Substitutions in a minibinder against globin

The target is a globin with the sequence: MQETLYERLGGIFAIAAIVNHFSDALITNPVVGQHSANKALADWHNNSLANLPGLKWMRTLWVASITGGPYTYVGTKPDASPLGLQNAHARFKITSEEFDAVADELLKTLKIGKVGDKEIQEVMGAFAAHKNEVIAGSKI

The starting binder is: MFSEDVIFKVAVEFIIIFLKIRGSMPSKEAAEDFKNVLKKDIPAAINKYKKKRYIIAYKALDENNLEKLKKLL

In silico complex, binder last:
Amino acid sequence: MQETLYERLGGIFAIAAIVNHFSDALITNPVVGQHSANKALADWHNNSLANLPGLKWMRTLWVASITGGPYTYVGTKPDASPLGLQNAHARFKITSEEFDAVADELLKTLKIGKVGDKEIQEVMGAFAAHKNEVIAGSKI
Amino acid sequence: MFSEDVIFKVAVEFIIIFLKIRGSMPSKEAAEDFKNVLKKDIPAAINKYKKKRYIIAYKALDENNLEKLKKLL
């Protein structure tokens, strides 16, 4: 029986550590962080960081779900809202350059976390699969 | 570097956030199901890192003891 990507990443707490580092690194990233030329991204990273712990939580659950973990991504049905991730993408009009800067930060984080090359390729592939949706700039 | 210390602190914070938001989950059953899934990963961490603090975190989660978890930070 082969291990899931979730298990190969080290389970929920290792994923949470990756997401924690990644999310903090984005705050100061020159393309998407506090000094971004995209004013919506800069505004969020300067004025909405009280929401970051919740965003880290949701990002962690999302990664756990898409990597084959036992955690179902629960955008809770009765009071469900899209993650801040969905709302951020809809109003931010994310460009290809901005998406690639986020991907680069994720790659750096995985390397800092000493994630194996095969697992890095799998995570980056899963991330890249969402690129067109993210840069379309809208929910439909 | 993600040391074991970093991973443990993030794990405790992750559990604390769960305990704060469980009342906003769709039902008590959903919250209990999530708690049980979360508790499966703590024994795996105990086996991997062999640190007593993961046992303390496991018991604090089982008891829904937010104050005990905060002391681990």

All structures here are computer models, and the binding outcomes are predicted from them rather than measured.

1. What happens when binder L38, in helix 2, becomes aromatic through L38F? Predicted binding is reduced. The leucine lies against target F13 and Y71, whereas the phenylalanine design cannot be placed reliably on the target. A rigid ring may fit poorly beside those two aromatic residues, and the starting sequence remains the working design.

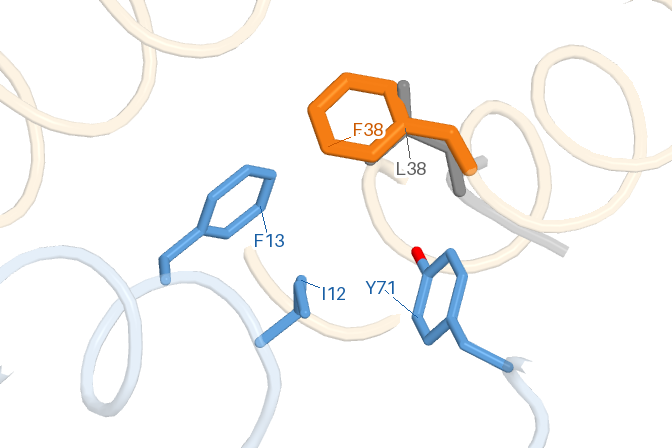
L38F is shown near target I12, F13 and Y71, with the old side chain gray, the new one orange and target residues blue. In every panel, a dashed line is a polar contact in that particular model; the text follows the consensus of the predictions, so the two can differ.

2. How does a phenylalanine fare in a binder loop, as M25F? The predicted effect is positive. The methionine has no consistent partner, while the ring reaches target V74, and a backbone hydrogen bond also appears between binder M1 and target G113. Either addition could contribute, and M25F enters the working design.

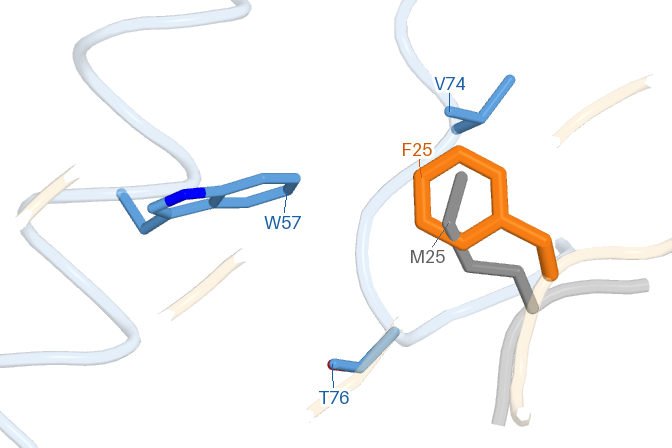
M25F is shown with target W57, V74 and T76.

3. What about the same ring in helix 1, as V10F? Predicted binding is greatly reduced. Phenylalanine meets the same target residues as valine, A16, A17 and N20, but binder F25 loses its contact with V74. Extra bulk against this target helix may shift the whole binder, so valine stays.

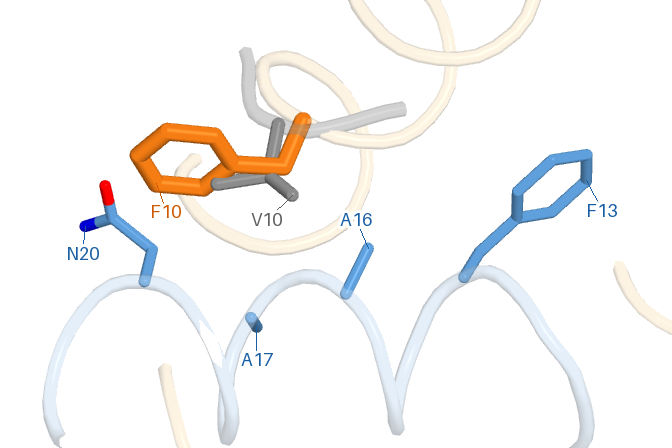
V10F is shown with target F13, A16, A17 and N20.

4. What follows from combining M1Q, I15Y and D41N? The predicted effect is strongly negative, and the model finds no dependable arrangement of the complex. In the working design, M1 touches target A14 and bonds to G113 through the backbone, and I15 in helix 1 rests on target F13. Binder D41, in helix 2, lies against target I12, F13 and Y71 and forms hydrogen bonds with Y6 and Y71. A neutral amide might weaken those bonds, or tyrosine might crowd F13, but this design cannot separate the causes.

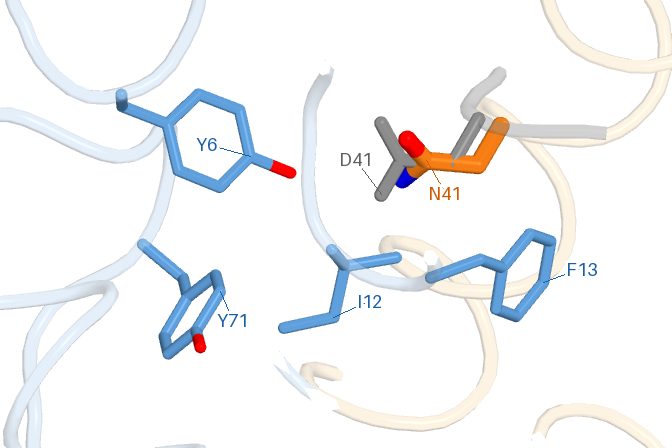
D41N is shown with target Y6, I12, F13 and Y71.

5. What does a charge do in helix 1, as A11D? It sharply reduces predicted binding. The alanine sits against target F13, and with aspartate the binder's placement becomes uncertain. Burying a carboxylate against a nonpolar ring probably strips away its water without supplying a polar partner.

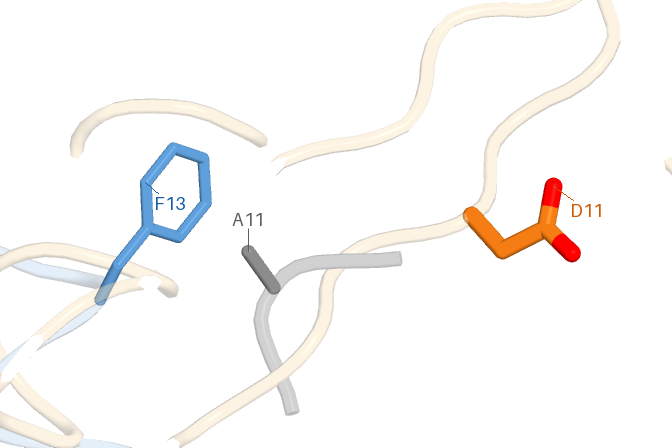
A11D, overlaid on the earlier design's pose, is shown with target F13.

6. How do three larger hydrophobic residues, A11L, F18W and L38F, fare together? Predicted binding is again much reduced, with no reliable docking. Before the change, binder A11 and L38 both touch target F13, L38 also meets Y71, and binder F18 rests on target W57. Overfilling is plausible, but L38F is already unfavorable alone, so the part played by the other two is unknown.

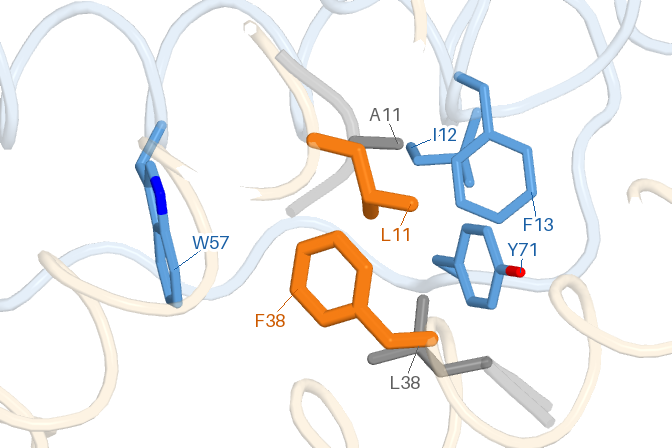
L38F and A11L are shown with target I12, F13, W57 and Y71.

7. What if helix 1 instead takes V10E, A11S and I21V? The predicted effect is strongly negative, and no trustworthy complex emerges. Binder V10 ordinarily covers target A16, A17 and N20, A11 meets F13, and I21 meets W57. Two substitutions add polarity and the third shortens a side chain, so all could erode hydrophobic packing, though none is isolated here.

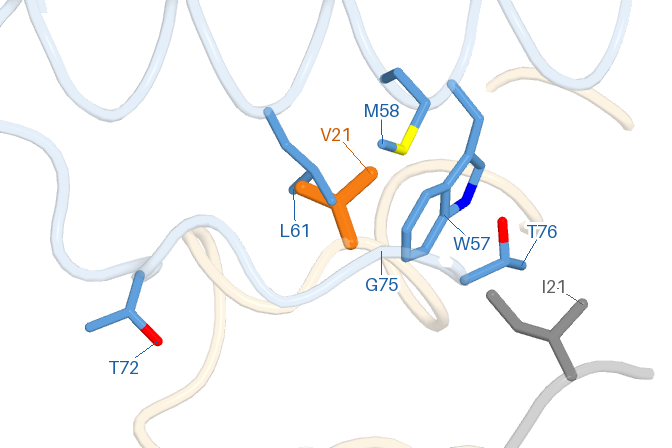
I21V, overlaid on the earlier design's pose, is shown with target W57, M58, L61, T72, G75 and T76.

8. What does one added hydroxyl do near the binder's N terminus, in F2Y? Predicted binding is reduced. Tyrosine keeps the ring's contacts with target A17, I18, H21 and G113 and adds a hydrogen bond to the T109 backbone. The contacts alone do not explain the loss; perhaps the new bond fails to repay the cost of removing the hydroxyl from water.

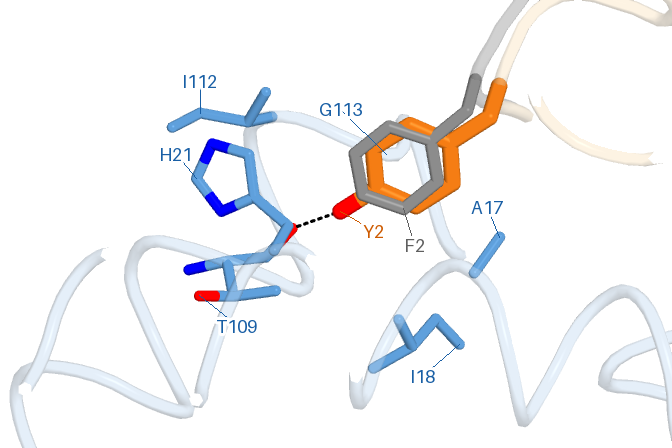
F2Y is shown with target A17, I18, H21, T109, I112 and G113.

9. How does helix 1 respond to I21Q alone? The result is a large reduction in predicted binding. Isoleucine lies against target W57, while the glutamine design has no well-defined position on the target. The broad indole surface seems to suit a branched hydrocarbon better than a polar amide. The working design still carries only M25F.

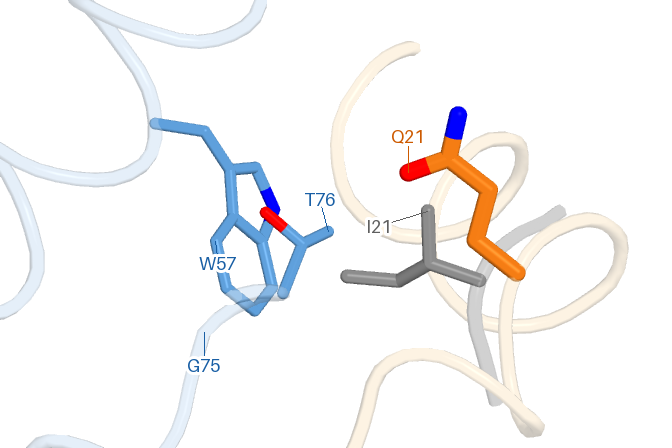
I21Q, overlaid on the earlier design's pose, is shown with target W57, G75 and T76.

10. What comes of shrinking one helix 1 residue and enlarging another, with V10A and I17Y? Predicted binding is improved. Alanine retains target A16 and A17 while giving up N20. Binder I17 touches only W57 in the working design, whereas tyrosine spreads across target P53, G54 and W57. Broader coverage or a closer seating of the helix could account for the gain, and both substitutions are kept.

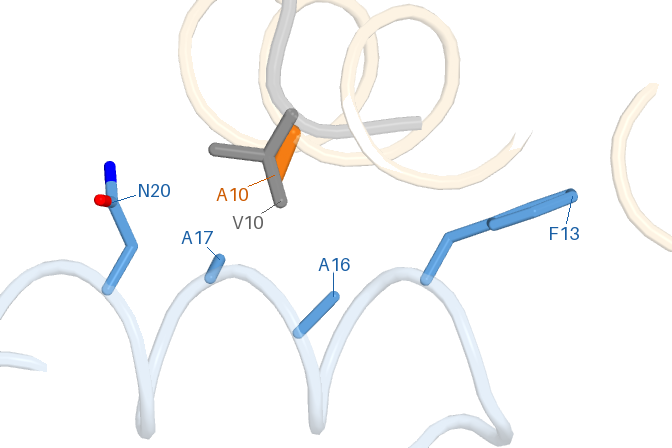
V10A is shown with target F13, A16, A17 and N20.

11. What about Y54W, over in binder helix 3? Its predicted effect is positive, and it joins the working design. Tyrosine makes no lasting contact, but tryptophan reaches target F13. The larger ring likely helps enclose a side chain already bordered by binder helices 1 and 2.

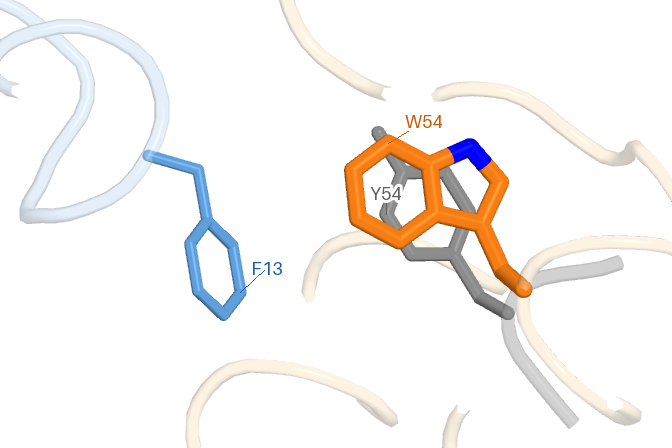
Y54W is shown with target F13.

12. What happens when helix 2 takes D41A? Predicted binding is greatly reduced. Alanine keeps neither the aspartate's hydrogen bond to target Y71 nor its packing against I12, F13 and Y71, and neighboring binder I42 also loses F13. The aspartate appears to anchor this stretch of helix, and it is retained.

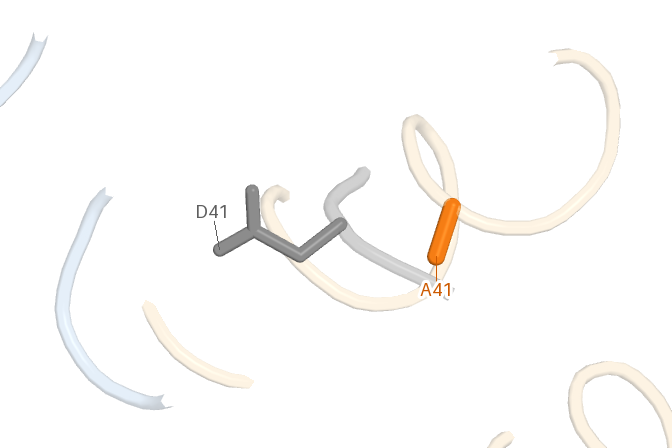
D41A is shown with the old binder overlaid on the new pose and no target residue near enough to draw.

13. How do M1S, V37K and L69M behave together? They improve predicted binding, and all three are carried forward. Serine preserves the backbone hydrogen bond to target G113, and position 69, in helix 4, has no regular target contact before or after. In helix 2, lysine keeps valine's contacts with target P70 and Y71 and gains a backbone hydrogen bond to Y71. That bond is a plausible contributor, although the gain belongs to the set.

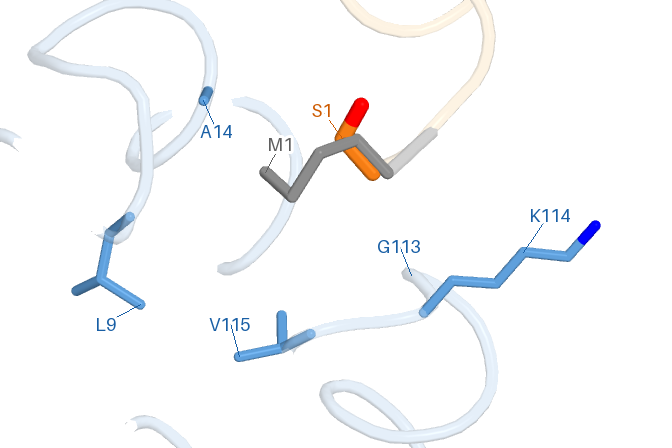
M1S is shown with target L9, A14, G113, K114 and V115.

14. What if two binder rings become aliphatic, through F14L and W54I? The predicted effect is strongly negative. In helix 1, F14 spans target I12, W57, T60 and L61; leucine picks up F13 but loses I12 and L61, while I54 no longer reaches F13. New contacts from binder F25 to target V74 and binder A45 to target F13 do not compensate. The reach of one or both rings probably matters, and both stay.

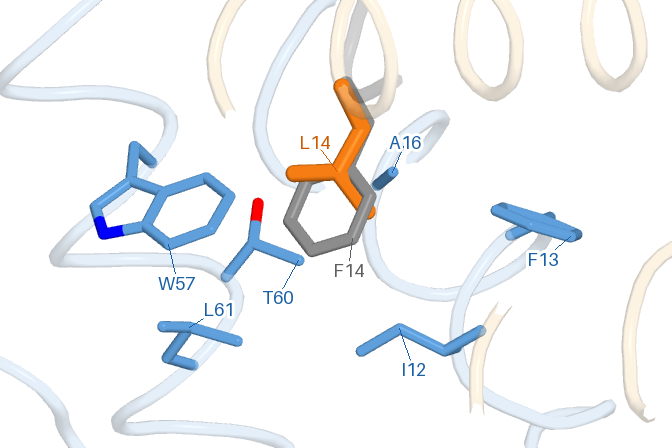
F14L is shown with target I12, F13, A16, W57, T60 and L61.

15. What does shortening an acidic side chain in helix 1 do, as E13D? Predicted binding is essentially unchanged. Glutamate only grazes target N20 and aspartate has no persistent contact, suggesting there is little to lose. The working design keeps E13.

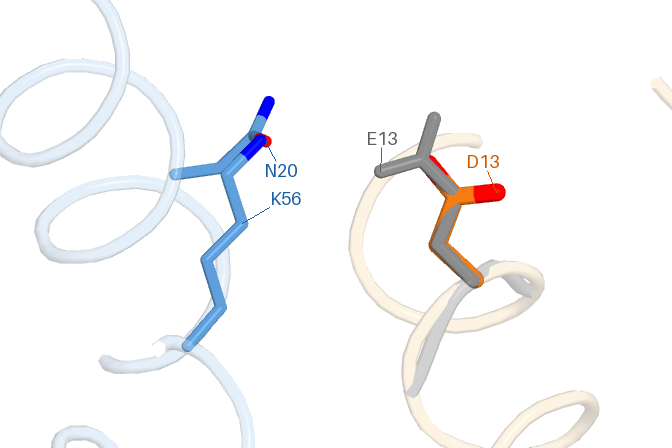
E13D is shown with target N20 and K56.

16. How does the pair F18Y and K37L fare? Predicted binding is much reduced, and the model cannot settle on a placement. In the working design, F18 rests on target W57, while K37 lies along target P70 and Y71 with a backbone hydrogen bond to Y71. A hydroxyl beside W57 could be costly, or leucine could fit the target loop poorly. Neither is tested alone, and neither is kept.

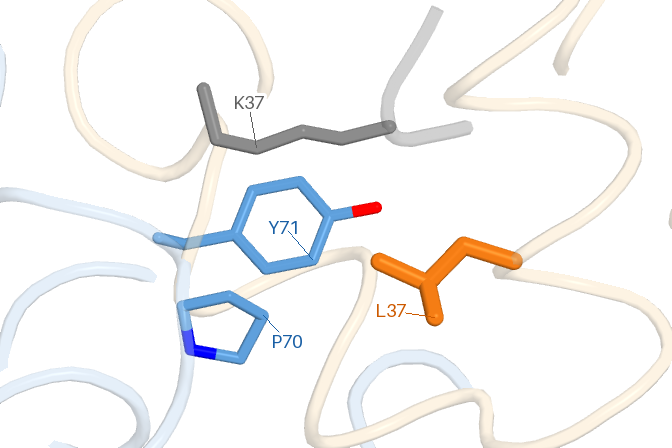
K37L, overlaid on the earlier design's pose, is shown with target P70 and Y71.

The best design overall is design 13, whose predicted binding is greatly improved over the start. It carries M1S, V10A, I17Y, M25F, V37K, Y54W and L69M, and its sequence is: SFSEDVIFKAAVEFIIYFLKIRGSFPSKEAAEDFKNKLKKDIPAAINKYKKKRWIIAYKALDENNLEKMKKLL

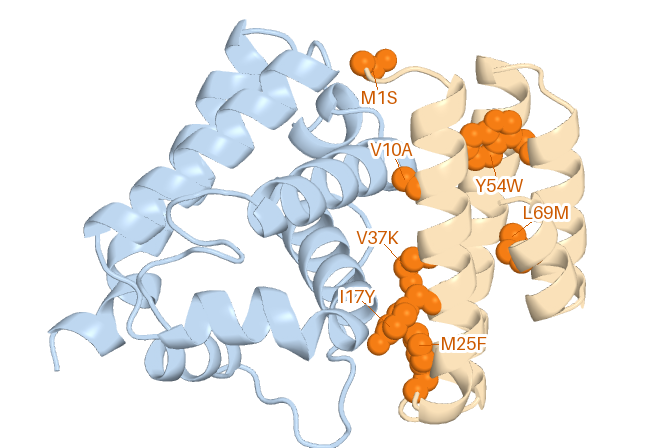
The final complex is shown with the target pale blue, the binder pale orange and side chains that differ from the start as orange spheres.

What, then, does this target want from a binder? The predictions favor close, largely hydrophobic packing around target F13 and W57. Binder I7, A11, I15, L38, I42 and W54 surround F13, while F14, Y17, F18, I21 and F34 cover W57. Small nonpolar residues suit binder positions 10 and 11, aliphatic ones suit 21 and 38, and the best design has aromatic rings at 14, 17, 18 and 54. Phenylalanine is also favored at 25, although its contact does not persist in the final model.

At the target's P70 and Y71 loop, the predictions favor a hydrogen-bonding aspartate at binder position 41 and, less certainly, lysine at 37. At the binder's N terminus they favor phenylalanine at 2, beside backbone hydrogen bonds to target G113. They disfavor phenylalanine at 10 or 38, a negative charge at 11, a polar amide at 21, a hydroxyl on the ring at 2, and trimming D41 to alanine.